# Minibinder variants against the XerC core-binding domain

The starting design is a 77-residue helical minibinder that cannot be placed with confidence on its target, the core-binding domain of tyrosine recombinase XerC from Chlamydia trachomatis serovar A. All structures and binding changes here are computed, not measured.

Target sequence: MITSFYAFLDYLKNMKASSLHTLRNYCMDLSSLKCFLEKKSDLSPTPPLSLHDNTYDYPPLSFSLFTKDNIRLYLLEQIQTHHSKRTVRRRLSAIKSFARFCV

Starting sequence: QEESSSEFIKEHPGYAPQMARAFREIFVDLYKEYLAKNGLSGASDFMDKLLDIFKALFSDEDVKKLKRKMEEALAAQ

Modelled complex:
Amino acid sequence: MITSFYAFLDYLKNMKASSLHTLRNYCMDLSSLKCFLEKKSDLSPTPPLSLHDNTYDYPPLSFSLFTKDNIRLYLLEQIQTHHSKRTVRRRLSAIKSFARFCV
Amino acid sequence: QEESSSEFIKEHPGYAPQMARAFREIFVDLYKEYLAKNGLSGASDFMDKLLDIFKALFSDEDVKKLKRKMEEALAAQ
């Protein structure tokens, strides 16, 4: 998944010409999902995704974790811990866009 | 891209022909979990919150389908 996160961010930057603000939001939102999947699987936490330096040697994060059940559990956590509908909508939109890119 | 076997494709939330249905199913299950934990307390407010989030990303037809399914779950409570 990590390679695909960075491929998607590069796609947004280079092929869609997304603004820096948009790229920062995607990077932050995908890092939130990454952190959740790491915790869900009892993996050691790793640094958030970076737009400036992608040379960190991340251990593998399996695509077998990218499931409807785990997306449901993630959204439940976001709704229960975030009062802002805007943040939850933005994070859901980031997941939807990433998922479409991966197909 | 790093993609797993046929299992990944079937479970992938972005599988194009089924994306709106996949996210509707996710939201229905969120609502059912809420009802299981909280009963009828705040059930209308939580449904409205879920609909507000969902409608920003999907068509009016898909919103109506989601609302109907959540109302069915509420009535079965």

Mutations are always in the binder. Each step is built on and compared with the current lead, initially the starting design.

## Step 1: p.Leu30Asp

Leu30, in helix 2, has no assignable contacts. For the aspartate variant, we'd expect weaker binding than the current lead's. Its placement is also uncertain, so contacts cannot explain the result. The lead stays.

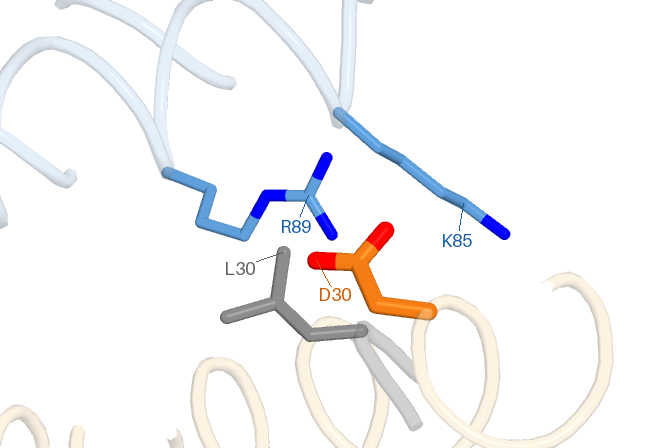
Close-up of p.Leu30Asp near target Lys85 and Arg89, with the old binder overlaid on the new pose (old side chain gray, new orange, target residues blue). The close-ups each come from a single predicted structure, whose polar contacts are dashed; the discussion ignores those that don't recur across predictions.

## Step 2: p.Glu25Trp + p.Leu30Ile

Neither helix 2 residue has a known partner. The predicted outcome is essentially no change in affinity. The binding mode remains unresolved, and the pair is not kept.

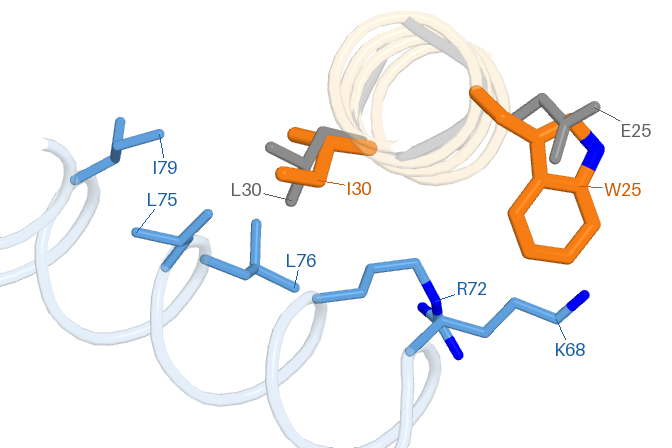
Mutations p.Glu25Trp + p.Leu30Ile with target Lys68, Arg72, Leu75, Leu76 and Ile79.

## Step 3: p.Phe23Gln + p.Glu33Gln

Glutamines replace an aromatic and an acidic residue in helix 2, both without defined contacts. We read the prediction as a loss for binding. With no reliable structure, the cause stays open, and both mutations are dropped.

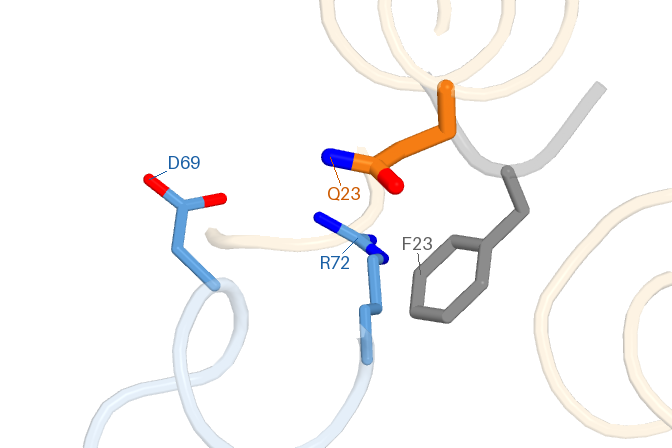
Overlay for p.Phe23Gln near target Asp69 and Arg72.

## Step 4: p.Leu30Ile + p.Leu57Gly

These leucines, in helices 2 and 3, have no established partners. With both mutations, the target is predicted to find the binder a tighter partner.

A defined pose appears: binder Ile30 rests against target Arg72, and the Gly57 backbone hydrogen-bonds to target Lys96. Less bulk at 57 may let helix 3 approach, though neither mutation is tested alone. This variant becomes the current lead.

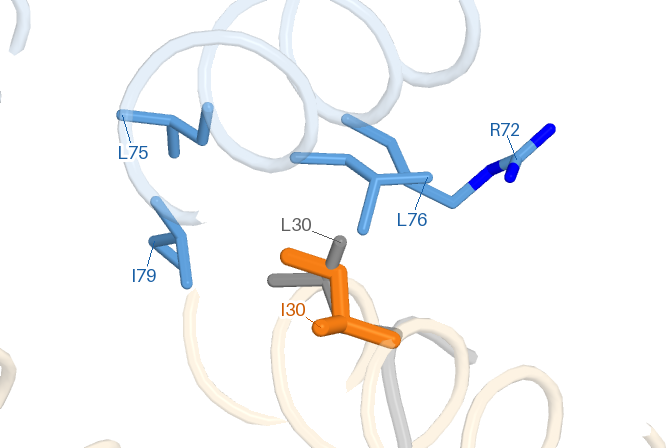
Mutation p.Leu30Ile with target Arg72, Leu75, Leu76 and Ile79.

## Step 5: p.Ser6Tyr

Ser6, in the N-terminal loop, touches target Phe63 and Phe66 and hydrogen-bonds to the Phe66 backbone. For the tyrosine variant, we'd expect binding on par with the current lead's. The ring meets target Phe63 and Cys102, perhaps offsetting the lost hydrogen bond. Serine stays.

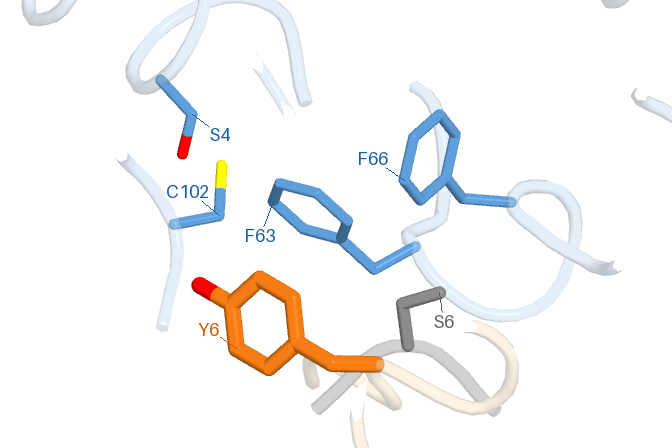
Mutation p.Ser6Tyr with target Phe63, Phe66 and Cys102.

## Step 6: p.Gly57Ala

Gly57 offers only its backbone hydrogen bond to target Lys96. The predicted outcome is a gain of affinity.

Alanine keeps that bond and reaches target Leu92, which binder Phe58 stops touching. The methyl group probably fills a small hydrophobic space, and alanine also favors a helix more than glycine does. Ala57 is carried forward.

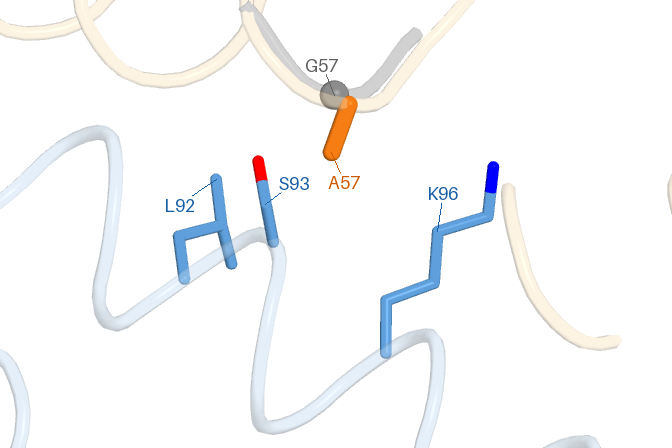
Mutation p.Gly57Ala with target Leu92, Ser93 and Lys96.

## Step 7: p.Phe23Thr

Phe23 extends from helix 2 onto target Leu92, Ile95 and Lys96. We read this mutation as a large predicted loss for binding.

Threonine only grazes Leu92, and binder Phe8 loses contact with target Lys68. A short, partly polar side chain probably cannot cover this hydrophobic patch. Phenylalanine stays.

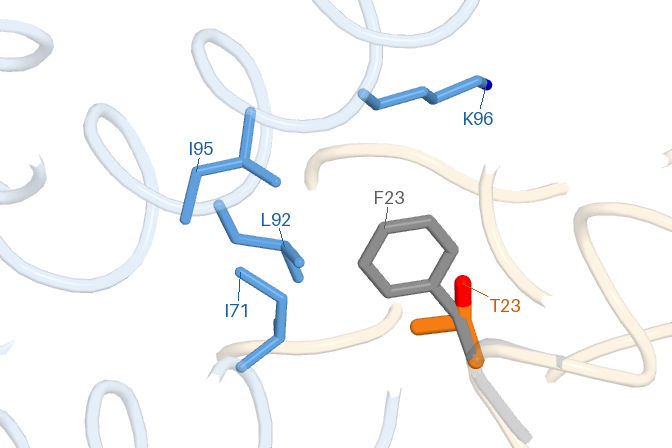
Mutation p.Phe23Thr with target Ile71, Leu92, Ile95 and Lys96.

## Step 8: p.Glu3Ser

Loop residue Glu3 lies against target Phe63. With serine here, the target is expected to find the binder a tighter partner. Ser3 makes no persistent contact in this model, so the interface offers no clear explanation. The mutation joins the current lead.

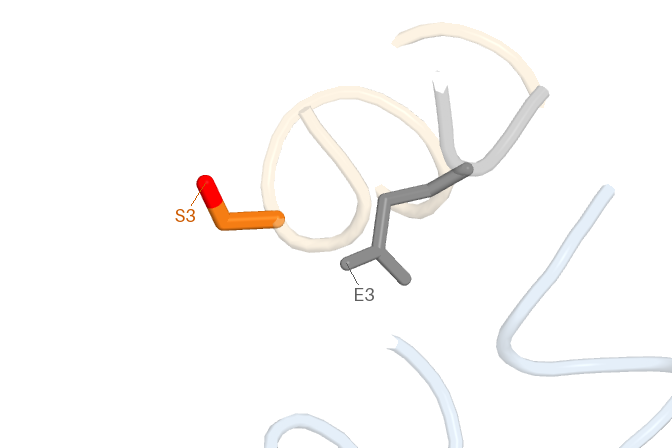
Overlay for p.Glu3Ser, with no target residue near enough to draw.

## Step 9: p.Lys49Leu

Lys49, in helix 3, sits against target Lys85. For the leucine variant, we'd expect binding similar to the current lead's. Leucine makes the same contact, suggesting that the carbon chain matters more here than the charge. The lead is unchanged.

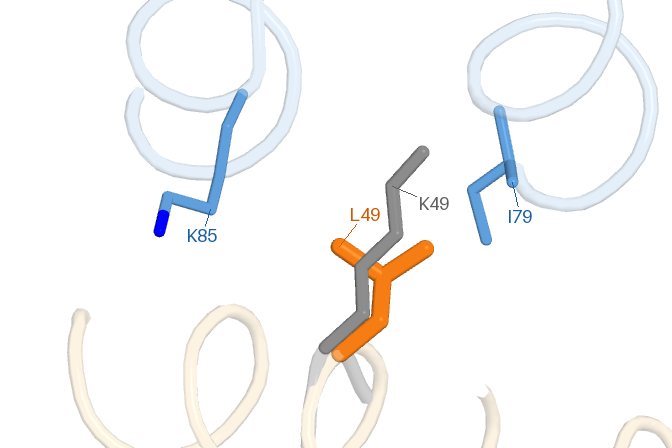
Mutation p.Lys49Leu with target Ile79 and Lys85.

## Step 10: p.Tyr15Ser + p.Lys55Ser

Loop residue Tyr15 leans on and hydrogen-bonds to target Arg100, while Lys55 in helix 3 just brushes target Arg89. The predicted outcome is higher affinity.

Ser15 has no lasting contact, but Ser55 hydrogen-bonds to Arg89. Binder Ser6 and Ile9 gain packing against target Phe66 and Val103, respectively. Trading a positive charge beside arginine for a hydrogen-bond acceptor plausibly helps, but the two effects cannot be separated. Both mutations are kept.

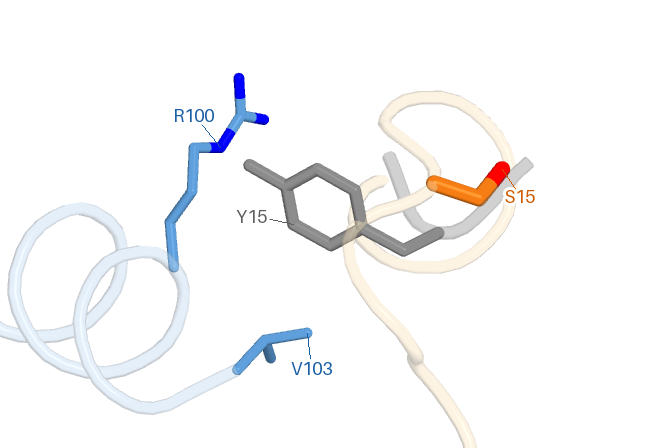
Mutation p.Tyr15Ser with target Arg100 and Val103.

## Step 11: p.Pro13Ala

Pro13, in the loop after helix 1, skims target Val103. We read the prediction as a gain for binding.

Ala13 nestles against target Ala99, and its backbone hydrogen-bonds to target Arg100. Binder Phe8 gains a backbone-to-backbone bond with target Phe66, and binder Met19 reaches target Lys96. Binder Phe23 exchanges target Ile95 and Lys96 for Ile71. Removing proline's ring constraint may let the whole region settle differently. Ala13 is carried forward.

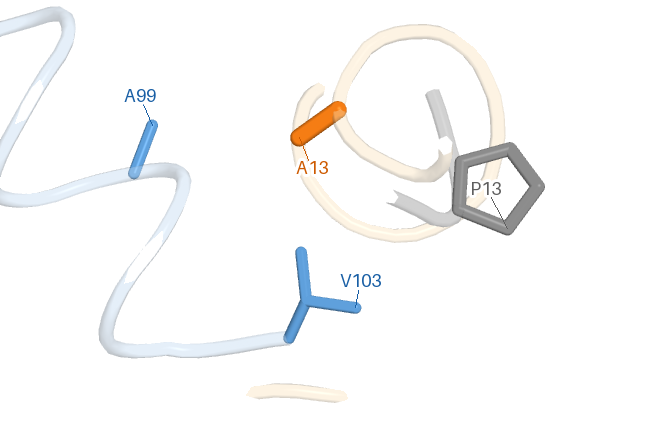
Overlay for p.Pro13Ala near target Ala99 and Val103.

## Step 12: p.Glu2Ser + p.Ser6Thr

Both loop residues touch target Phe63, and Ser6 also packs and hydrogen-bonds with target Phe66. With this pair, the target is predicted to find the binder much the same partner.

Ser2 has no stable contact, and Thr6 only grazes target Phe66, Thr67 and Lys68. Binder Ser3 loses the contacts it has by now acquired with target Phe63 and Cys102. In possible compensation, binder Glu7 shifts from target Thr67 to Phe63 and Ser64, and binder Ile9 also reaches Phe63. Neither mutation is kept.

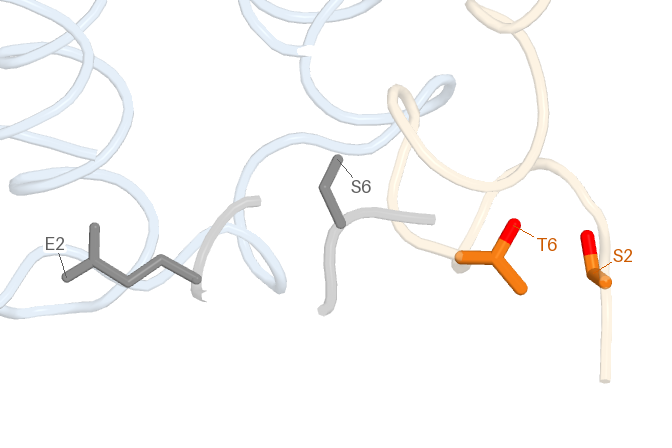
Overlay for p.Glu2Ser + p.Ser6Thr, with no target residue within drawing range.

## Step 13: p.Ser6Glu + p.Ala56Met

Ser6 engages target Phe63 and Phe66. Ala56, in helix 3, lies against target Arg89, and its backbone hydrogen-bonds to target Ser93. For this variant, we'd expect far weaker binding than the current lead's.

Met56 still meets Arg89 but loses the Ser93 bond, and Glu6 only skims target Phe66 and Thr67. The N-terminal contacts rearrange much as in step 12, where this is tolerated. Crowding by methionine is therefore a plausible cause, although the new charge at 6 may also matter. The lead stays.

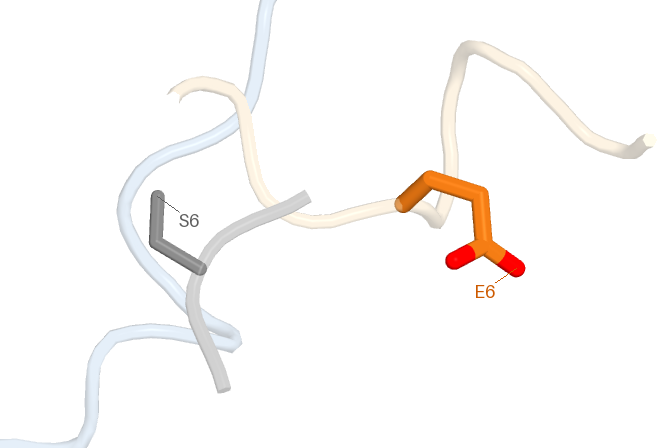
Overlay for p.Ser6Glu, with no target residue close enough to show.

## Step 14: p.Ser6Val + p.Met19His

Ser6 has the same partners, and Met19 in helix 2 spans target Lys96, Ala99 and Arg100. The predicted outcome is a large loss of affinity.

Val6 holds no steady contact, and His19 misses Ala99. Binder Glu2 and Ser3 let go of the target, while binder Phe23 regains target Ile95 and Lys96. Histidine may follow this surface less well than flexible, nonpolar methionine, but the loosened N-terminus could contribute too. Both mutations are dropped.

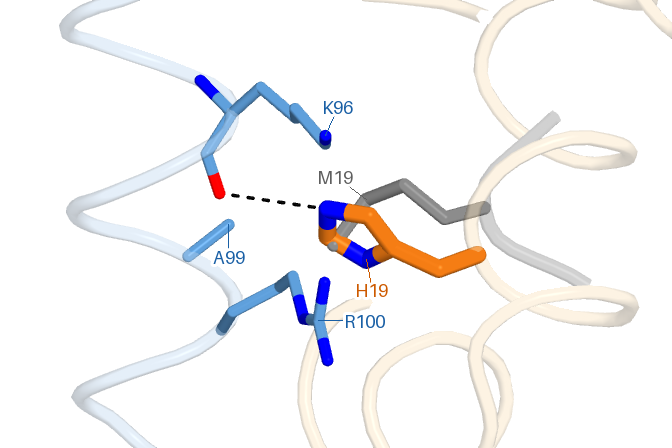
Mutation p.Met19His with target Lys96, Ala99 and Arg100.

## Step 15: p.Ser3Glu

Ser3 now touches target Phe63 and hydrogen-bonds to the backbone of target Cys102. We read this reversal as a predicted non-event for binding.

Glu3 contacts both residues and hydrogen-bonds to target Ser4, while binder Phe58 leaves target Leu92. Set beside step 8, this suggests that the preference at position 3 depends on the surrounding sequence. Serine stays.

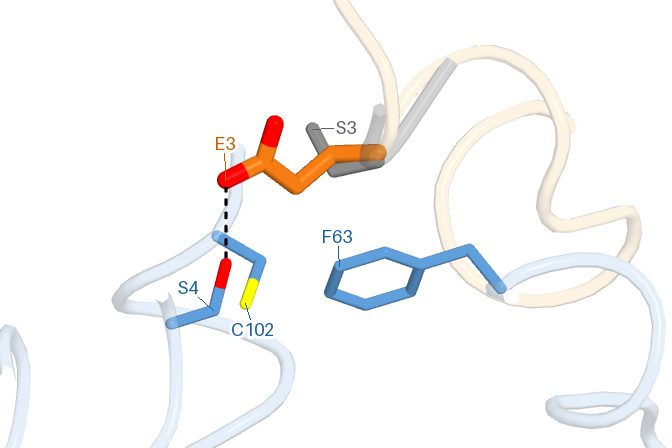
Mutation p.Ser3Glu with target Ser4, Phe63 and Cys102.

## Step 16: p.Ala22Trp + p.Phe23Trp

In helix 2, Ala22 just reaches target Lys68, and Phe23 sits on target Ile71, Leu75 and Leu92. With two tryptophans, the target is predicted to find the binder a much looser partner.

Trp22 covers target Phe66, Thr67, Lys68 and Ile71, and Trp23 meets target Ile71, Leu92, Ile95 and Lys96. Binder Ile30 picks up target Leu75, but binder Glu2 and Ser3 lose their hold. The rings may be too bulky despite their contacts, with Trp22 intruding on surface that binder Phe8 uses. The lead is unchanged.

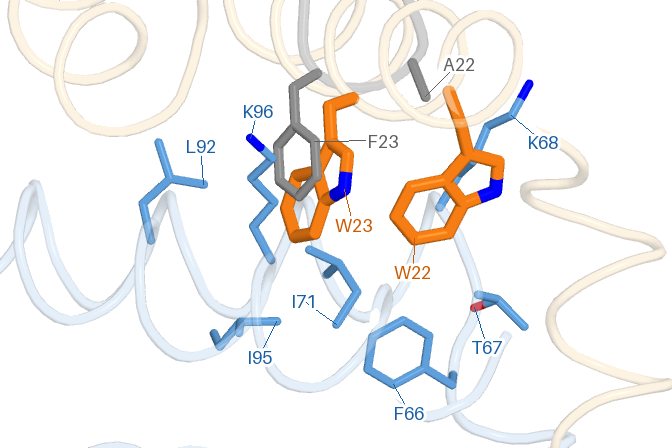
Mutations p.Ala22Trp + p.Phe23Trp with target Phe66, Lys68, Ile71, Leu92 and Ile95.

## Step 17: p.Ile30Leu + p.Asp52Glu

Ile30 rests on target Arg72 and Leu76. Asp52, in helix 3, forms salt bridges with target Lys85 and Arg89. For this variant, we'd expect binding level with the current lead's.

Leu30 keeps the same partners. Glu52 retains the Lys85 bridge and a backbone hydrogen bond to Arg89, but loses the Arg89 bridge. Binder Phe23 and Phe58 lose target Leu75 and Leu92, respectively. These conservative swaps apparently preserve enough of the chemistry, but neither is adopted.

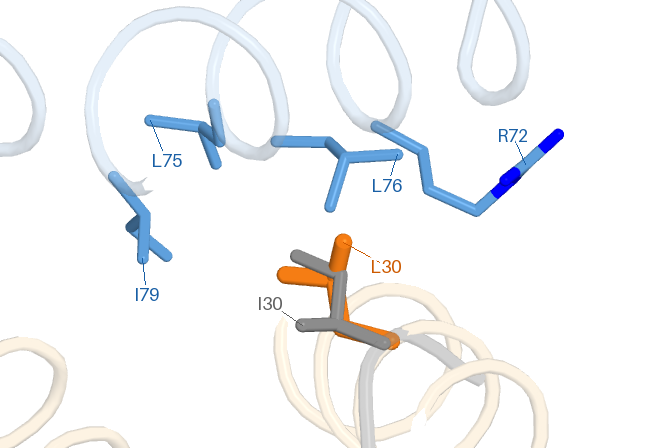
Mutation p.Ile30Leu with target Arg72, Leu75, Leu76 and Ile79.

## The resulting design

The best design overall comes from step 11 and carries p.Glu3Ser + p.Pro13Ala + p.Tyr15Ser + p.Leu30Ile + p.Lys55Ser + p.Leu57Ala. It is predicted to bind far better than the start, with a confidently modelled interface.

Final sequence: QESSSSEFIKEHAGSAPQMARAFREIFVDIYKEYLAKNGLSGASDFMDKLLDIFSAAFSDEDVKKLKRKMEEALAAQ

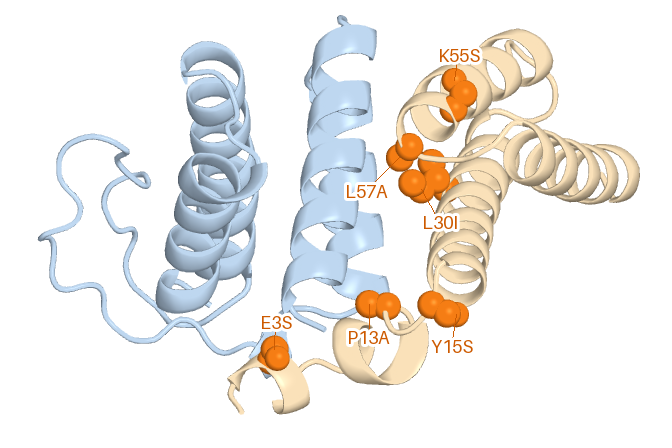
The final complex, with the target pale blue, the binder pale orange and side chains that differ from the start as orange spheres.

## What this target wants

The predictions favor hydrophobic packing bordered by partners for the target's basic residues. Binder Phe23 covers target Ile71, Leu75 and Leu92, supported by binder Ile26, Phe27 and Ile53. Binder Phe8, Ile9 and Met19 gather around target Ala99. Either isoleucine or leucine appears to suit binder position 30.

At the edges, binder Glu25, Glu33 and Asp52 form salt bridges with target Lys68, Arg72 and the Lys85/Arg89 pair, respectively, though none is tested alone. Binder Ser55 adds a hydrogen bond to Arg89. Where the binder backbone bonds to the target at positions 13 and 57, and possibly 56, the predictions favor alanine. Binder positions 3 and 49 look more permissive.

The clearest thing to avoid is a small polar residue at binder position 23. Paired tryptophans at 22 and 23 are also disfavored, as is aspartate at 30 in the starting background. His19 and Met56 warrant caution, though each appears only alongside a mutation of Ser6. A larger side chain with more contacts does not by itself bring tighter predicted binding.